A glutamate, one helical turn from an arginine, marks this site on Mini-ribonuclease 3 from Alicyclobacillaceae. The surrounding helices and a short loop mix nonpolar patches with charged side chains, and facing them is a 71-residue, two-helix minibinder. Every structure here, and every gain, loss or tie, is a computational estimate rather than a measurement.

Target sequence: MKQLWRVEDISPLGLAFIGDAIWEIYARNHCLNLGVRRPRDLHLRCTRYVAASAQAEALKMLEPVLNEAELEMVRRGRNQKSAHVRRNVDVLVYRYSTGFETLIGYLHATDQIERLHELAALALAYLDEIER

Starting binder: NPPASAELRRLQRRALGYLPELIRLQRKARKLREKYRRSGDPADRRELEYVMSQIAKVRKALVEVPFEMLQ

Backbone model:
Amino acid sequence: MKQLWRVEDISPLGLAFIGDAIWEIYARNHCLNLGVRRPRDLHLRCTRYVAASAQAEALKMLEPVLNEAELEMVRRGRNQKSAHVRRNVDVLVYRYSTGFETLIGYLHATDQIERLHELAALALAYLDEIER
Amino acid sequence: NPPASAELRRLQRRALGYLPELIRLQRKARKLREKYRRSGDPADRRELEYVMSQIAKVRKALVEVPFEMLQ
């Protein structure tokens, strides 16, 4: 499906909106690659990757290897005000997860497919490592 | 089809193993970029280009290892 919109016209929350969907595809494919097959198990395992806390941890691990443009997109996503404020700890986690999704959406929208694969692979590998 | 997970975990460990070097090179490139901005010296630019080529090699190896299992 062709992208008929320009990245410079989209808010960080708009990029996070599409980044959420893009990350879901990576997470679901990863679950299948792990050998998970039963629908209930797929849903349970996928939560390990798509939960806001997981996205926040993945972002913290990735930050040292991001370039300046990527760090700026993360910063813009993290600085978005939430329309719904959760408990105190959840606010920081939510902001980090929004930063992660904004980064993913940005890379997708600018057609940086190899970079997107690289960062997604690192994130998935890291999340599997810390769950041991 | 059980443990693709053993092969997958091996590939994941290889990918994560590149992180320390990639972080070191990214920090070096940032410092060299700042130095060249101040100096304008072609030697500083050449050193930066060399570090960027090293980063590219590490990233290429990183991308190739896990994508057989992720895509």
């Amino acid at each position: 499906m062709k992208q008929l919109w320009r990245v410079e016209d989209i808010s960080p929350l708009g990029l996070a909106f599409i980044g959420d969907a893009i990350w879901e595809i990576y997470a679901r494919n990863h679950c299948l690659n792990l050998g998970v097959r039963r629908p209930r198990d797929l849903h349970l395992r996928c939560t390990r990757y798509v939960a806001a806390s997981a996205q926040a941890e993945a972002l913290k691990m990735l930050e040292p290897v991001l370039n300046e443009a990527e760090l700026e997109m993360v910063r813009r996503g993290r600085n978005q005000k939430s329309a719904h404020v959760r408990r105190n700890v959840d606010v920081l986690v939510y902001r980090y997860s929004t930063g992660f999704e904004t980064l993913i959406g940005y890379l997708h929208a600018t057609d940086q497919i190899e970079r997107l694969h690289e960062l997604a692979a690192l994130a998935l590998a890291y999340l599997d490592e810390i769950e041991r | 089809n059980p443990p693709a997970s053993a092969e997958l975990r091996r590939l994941q460990r290889r990918a994560l193993g590149y992180l320390p070097e990639l972080i070191r090179l990214q920090r070096k490139a940032r410092k060299l970029r700042e130095k060249y901005r101040r100096s304008g010296d072609p030697a500083d630019r050449r050193e930066l280009e060399y570090v960027m080529s090293q980063i590219a090699k590490v990233r290429k190896a990183l991308v190739e290892v896990p994508f057989e299992m992720l895509q």

At the outset, the binder's first helix lays Leu8, Leu16, Leu19, Leu22 and Ile23 against the target and hydrogen-bonds to it through Gln12. The second helix contributes Arg59, Leu62, Val63, Pro66 and Met69. Each step mutates the template, meaning the best design so far, and is compared with it.

The first step changes binder Pro66 to Thr, and the variant is predicted to perform better than the template. Proline rests on target Ala121; threonine keeps that contact and adds target Glu118. Proline also lacks the backbone NH that a helix uses for hydrogen bonding, so replacing it may ease the second helix. Thr66 is carried forward.

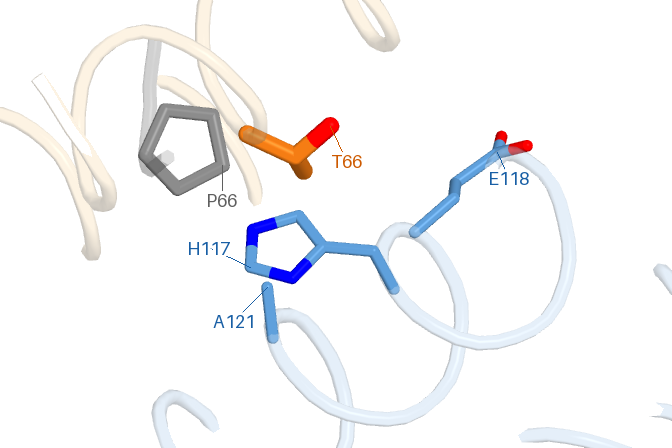
Pro66 to Thr near target His117, Glu118 and Ala121, with the old side chain gray, the new one orange and target residues blue. Only one of the repeated predictions is pictured each time, with dashes for its possible hydrogen bonds; the text goes by what most predictions agree on, which may be fewer bonds.

With binder Arg59 changed to Ala, predicted binding deteriorates sharply. Arginine forms a salt bridge with target Glu118, despite lying near the like charge of target Arg115. The alanine variant cannot be placed reliably on the target, which suggests that the bridge is worth more than the repulsion costs.

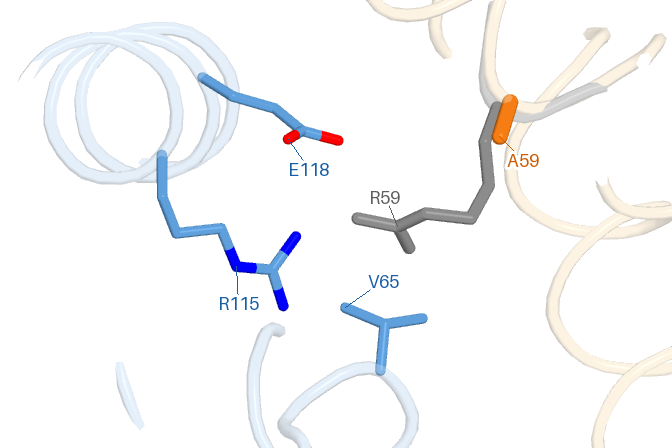
Arg59 to Ala, overlaid on the earlier pose, with target Val65, Arg115 and Glu118.

Mutating binder Leu70 to Tyr boosts predicted binding. Leucine sits against target His117, whereas the larger ring brushes target Asn29, Asn33, His117, Ala121 and Leu124. A ring tipped with a hydroxyl plausibly suits this partly polar patch. Binder Arg59, Leu62 and Val63 also gain packing around target Arg115 and Glu118, while Thr66 loses its contact with the latter. Tyr70 joins the template.

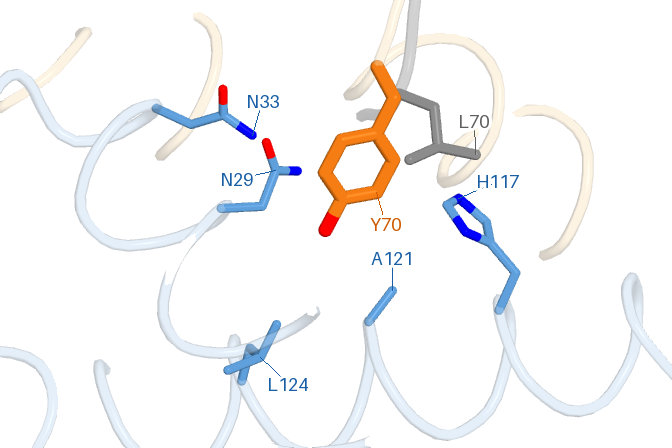
Leu70 to Tyr, with target Asn29, Asn33, His117, Ala121 and Leu124.

The variant taking binder Gln12 to Ala performs far worse than the template in the prediction. Glutamine hydrogen-bonds to target His30 and Asp128 while lying against target Ala125. Alanine keeps only the Ala125 contact, so the likely cost is the loss of an amide that can both donate and accept hydrogen bonds.

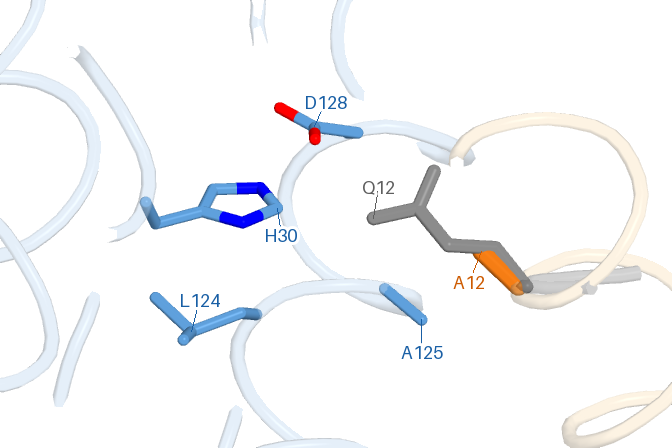
Gln12 to Ala, with target His30, Leu124, Ala125 and Asp128.

After binder Asn1 is changed to Gln, computed binding remains comparable. Asparagine only grazes target Arg45 and Arg48, and glutamine finds no lasting partner. This end of the chain seems to contribute little, and the template keeps Asn1.

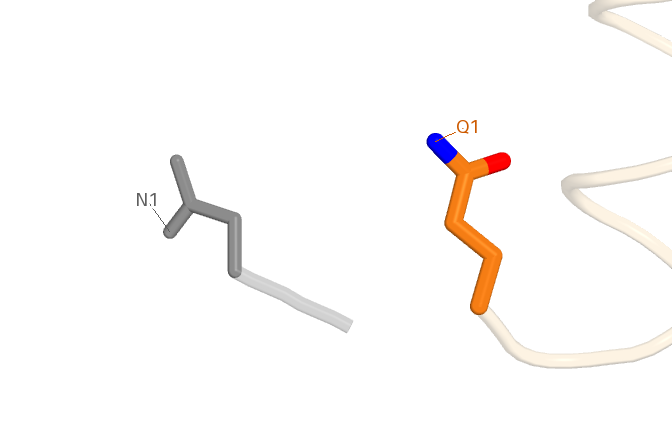
Asn1 to Gln, with the old binder overlaid on the new pose and no target residue near enough to draw.

Changing binder Ala15 to Phe greatly reduces expected binding. Alanine just reaches target Leu122, and with phenylalanine no dependable binding arrangement emerges. A light contact need not mean spare room: the ring probably cannot fit between the two proteins.

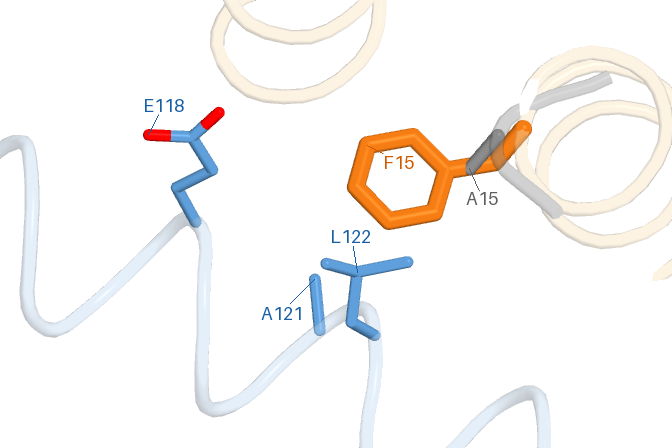
Ala15 to Phe, with target Glu118, Ala121 and Leu122.

Next, binder Val63 goes to Gly, and the variant is predicted to outperform the template. Valine presses on target Glu114 and Glu118, while glycine makes no persistent contact. Elsewhere, binder Arg30 gains a hydrogen bond to the backbone of target Glu63. Glycine usually destabilizes helices, but removing a nonpolar group from beside two carboxylates may let the binder settle more comfortably. Gly63 is kept.

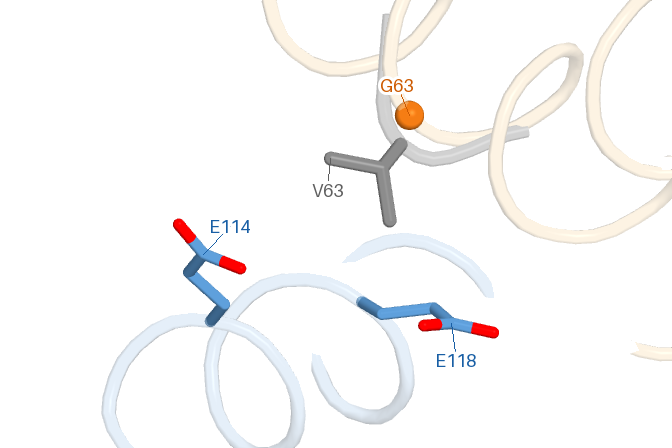
Val63 to Gly, with target Glu114 and Glu118.

With two binder mutations together, Pro2 to Leu and Gln26 to Tyr, modelled binding improves. Pro2 skims target Leu34, and Leu2 has no stable contact. Gln26 hydrogen-bonds to the backbone of target Val65 and Leu66; tyrosine gives up those bonds but still lies on Val65, a reasonable partner for a ring. Packing shifts elsewhere too: binder Leu8 gains target His30, binder Thr66 trades target Ala121 for His117, and binder Tyr70 meets the target's own Tyr26. Neither mutation can be credited alone, and both enter the template.

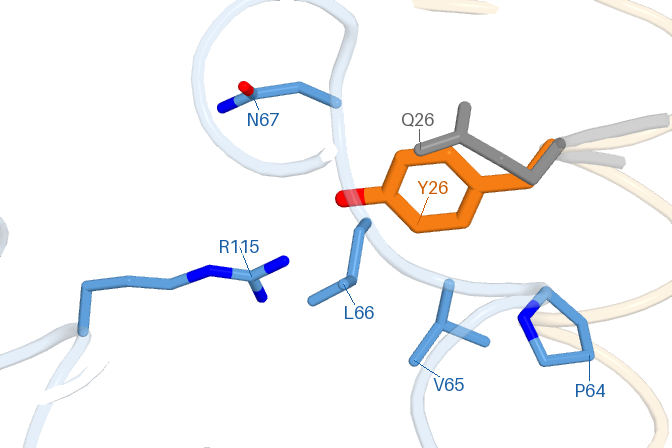
Gln26 to Tyr, with target Pro64, Val65, Leu66, Asn67 and Arg115.

Swapping binder Arg59 to Phe cuts predicted binding severely. The ring still lies against target Arg115, but the salt bridge and packing with target Glu118 disappear. Bulk apparently cannot stand in for the positive charge.

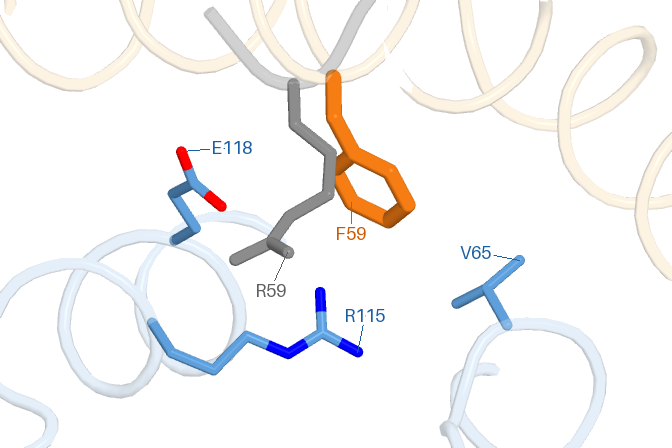
Arg59 to Phe, with target Val65, Arg115 and Glu118.

The variant with binder Leu62 changed to Ile is computed to do worse than the template. Leucine spans target Glu118 and Leu122, while isoleucine retains only Leu122. The two are isomers, so shape is the likely issue: isoleucine branches closer to the backbone and fills the space differently.

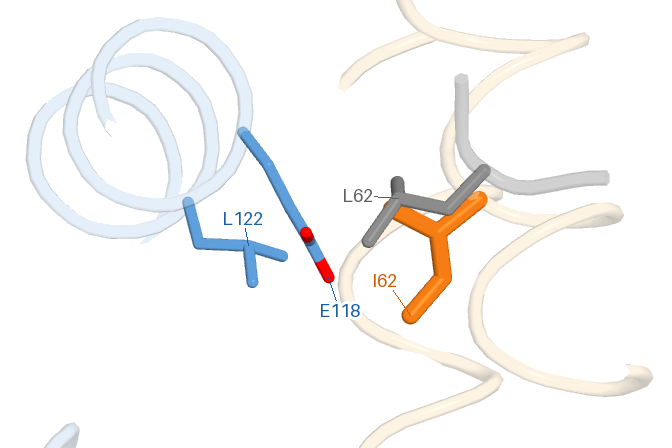
Leu62 to Ile, with target Glu118 and Leu122.

When binder Pro20 is mutated to Phe, expected binding deteriorates. Neither residue holds a contact with the target, so local contacts do not explain the result. Binder Arg30 does lose its hydrogen bonds to the backbone of target Pro64 and Leu66. Perhaps the proline shapes the first helix in a way that brings Arg30 to that loop.

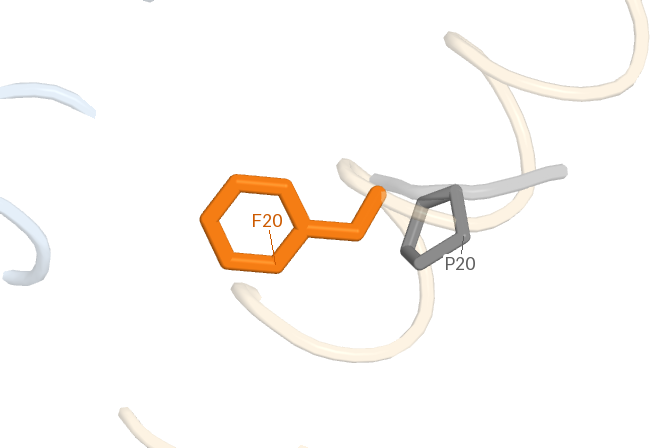
Pro20 to Phe, with no target residue near enough to draw.

Changing binder Ala29 to Arg strongly reduces modelled binding. Alanine has no regular target partner, and arginine merely brushes target Asn67. So small a change in contacts leaves the size of the loss unexplained.

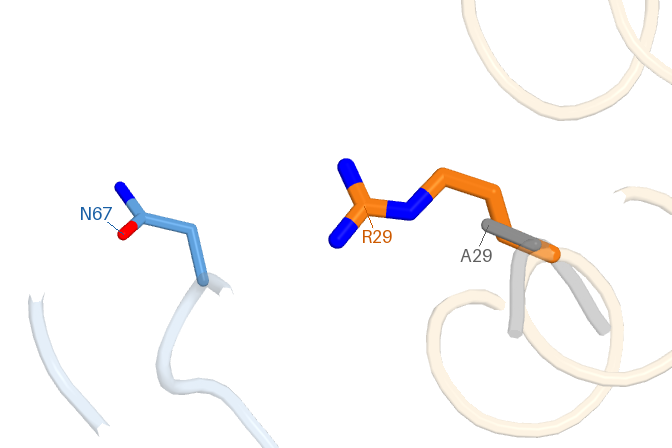
Ala29 to Arg, with target Asn67.

With binder Ser5 changed to Val, the variant is predicted to perform on par with the template. Serine lightly touches target Asn33 and Leu34, and valine settles against Leu34. That nonpolar pairing looks sensible, but binder Leu8, Thr66 and Tyr70 each lose a contact while others form, and the changes may cancel. Ser5 stays.

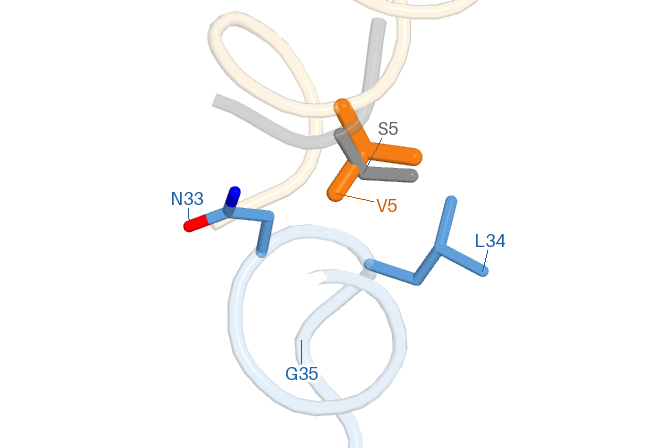
Ser5 to Val, with target Asn33, Leu34 and Gly35.

After binder Arg33 goes to His, computed binding declines. Arginine makes a salt bridge with target Glu68, which histidine hardly reaches. Being shorter and mostly uncharged at neutral pH, histidine is probably a poor partner for this carboxylate.

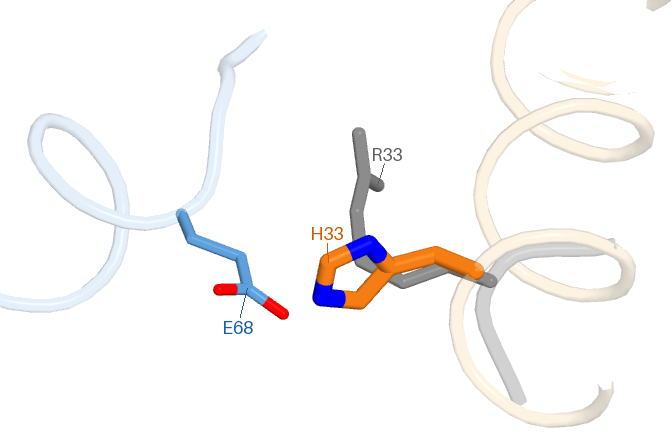
Arg33 to His, with target Glu68.

Changing binder Arg33 to Lys leaves predicted binding essentially as it was. Lysine preserves the salt bridge and also lies against target Glu68. Read alongside histidine, this suggests that a long, positively charged side chain is what counts here. The template retains arginine.

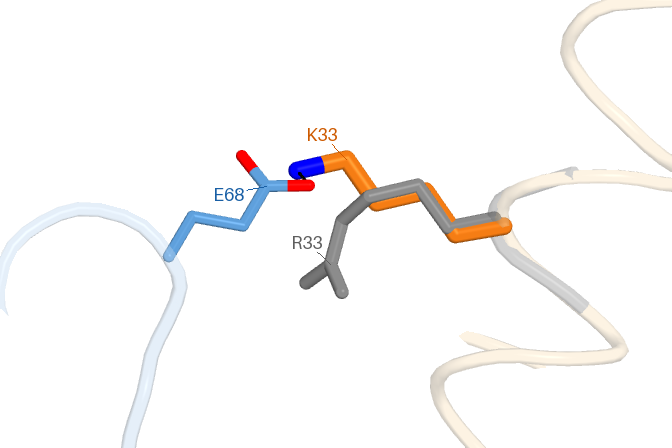
Arg33 to Lys, with target Glu68.

The variant taking binder Arg59 to Gln is expected to perform far below the template. Arginine packs against target Arg115 and Glu118 and pairs with the latter's charge; glutamine only grazes them. Small, aromatic and neutral polar replacements have now all fared badly, pointing to the salt bridge as the missing ingredient.

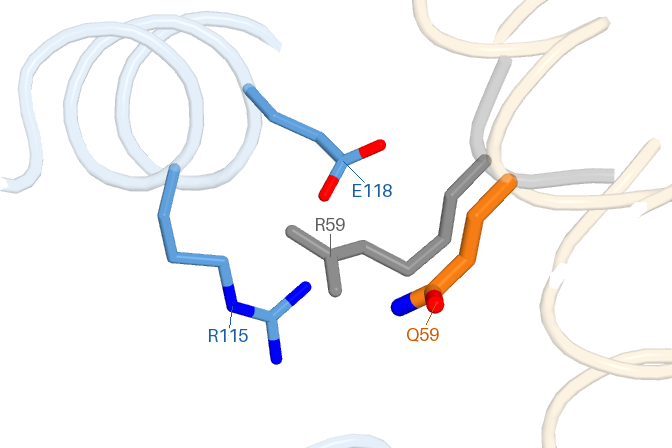
Arg59 to Gln, with target Arg115 and Glu118.

With binder Leu19 changed to Asp, modelled binding deteriorates steeply. Leucine nestles against target Met61, whereas the aspartate variant yields no trustworthy complex. The probable cause is that a hydrophobic contact gives way to a charge, which is costly to strip of water.

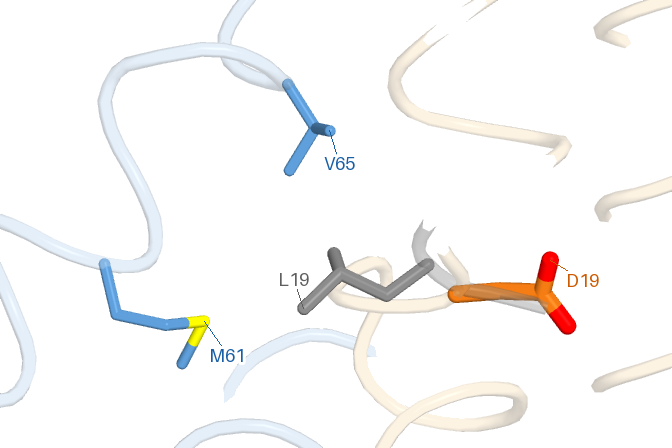
Leu19 to Asp, overlaid on the earlier pose, with target Met61 and Val65.

Mutating binder Leu2 to Asn leaves computed binding about where it was. Leucine has no consistent contact, and asparagine only skims target Leu34 and Gly35. This hints that the earlier paired gain owed more to binder Tyr26, although that mutation is never tested alone. Leu2 remains.

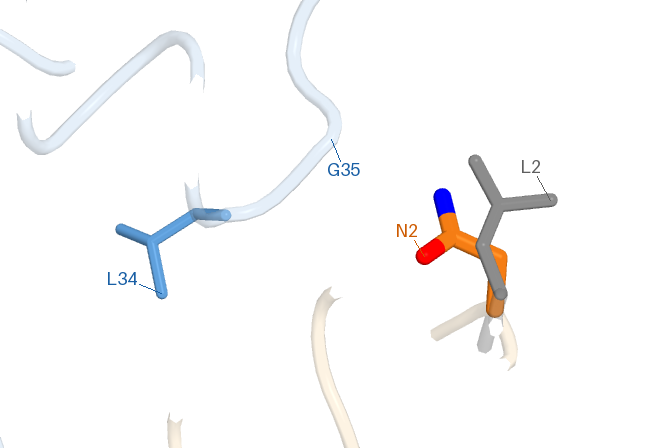
Leu2 to Asn, with target Leu34 and Gly35.

Combining binder Gln12 to Glu with Arg59 to Phe gives a variant predicted to perform far worse than the template. The glutamine bonds to target His30 and Asp128 and the arginine to target Glu118, but the double mutant has no credible placement. Glutamate could repel Asp128, yet Phe59 is already very damaging alone, so the share due to Glu12 is unknown.

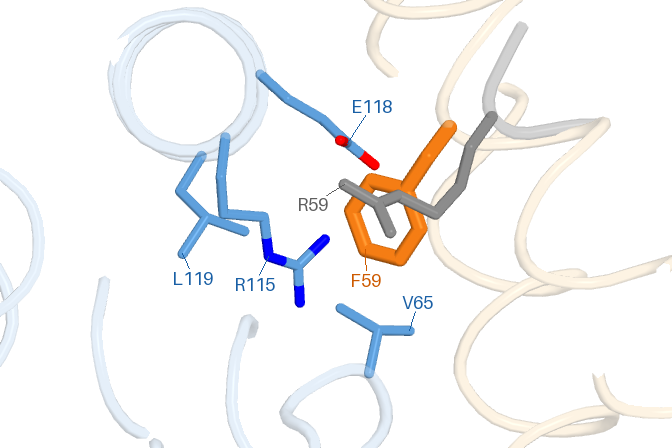
Arg59 to Phe in the double mutant, overlaid on the earlier pose, with target Val65, Arg115, Glu118 and Leu119.

The best design overall therefore carries Pro2 to Leu, Gln26 to Tyr, Val63 to Gly, Pro66 to Thr and Leu70 to Tyr. It is predicted to bind far better than the starting binder, and its interface is modelled with confidence.

Final binder: NLPASAELRRLQRRALGYLPELIRLYRKARKLREKYRRSGDPADRRELEYVMSQIAKVRKALGEVTFEMYQ

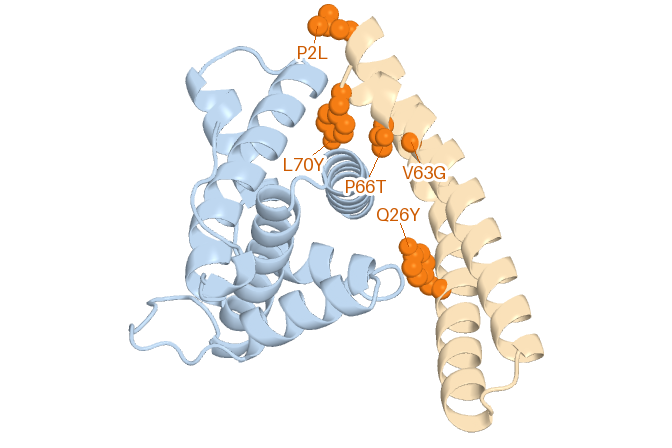
The whole final complex, with the target pale blue, the binder pale orange and side chains that differ from the start as orange spheres.

For this target, the predictions favor well-placed polar partners. Binder position 59 wants arginine for target Glu118, position 12 wants glutamine for target His30 and Asp128, and position 33 accepts arginine or lysine for target Glu68. Binder Arg30 also hydrogen-bonds to the backbone of the target's Glu63, Pro64 and Leu66, though it is not itself varied.

Between these anchors, the predictions favor leucine at binder position 19 against target Met61 and at 62 against target Leu122, with binder Leu8, Leu16 and Ile23 supplying further packing. The second helix does better with glycine at 63, threonine at 66 and tyrosine at 70, the latter two beside target His117. Tyrosine at binder position 26, on target Val65, is favored more tentatively, while positions 1, 2 and 5 tolerate the changes tried. The changes to avoid are neutral replacements at binder positions 59 and 33, alanine at 12, a bulky ring at 15 or 20, a negative charge at 19, arginine at 29 and isoleucine at 62.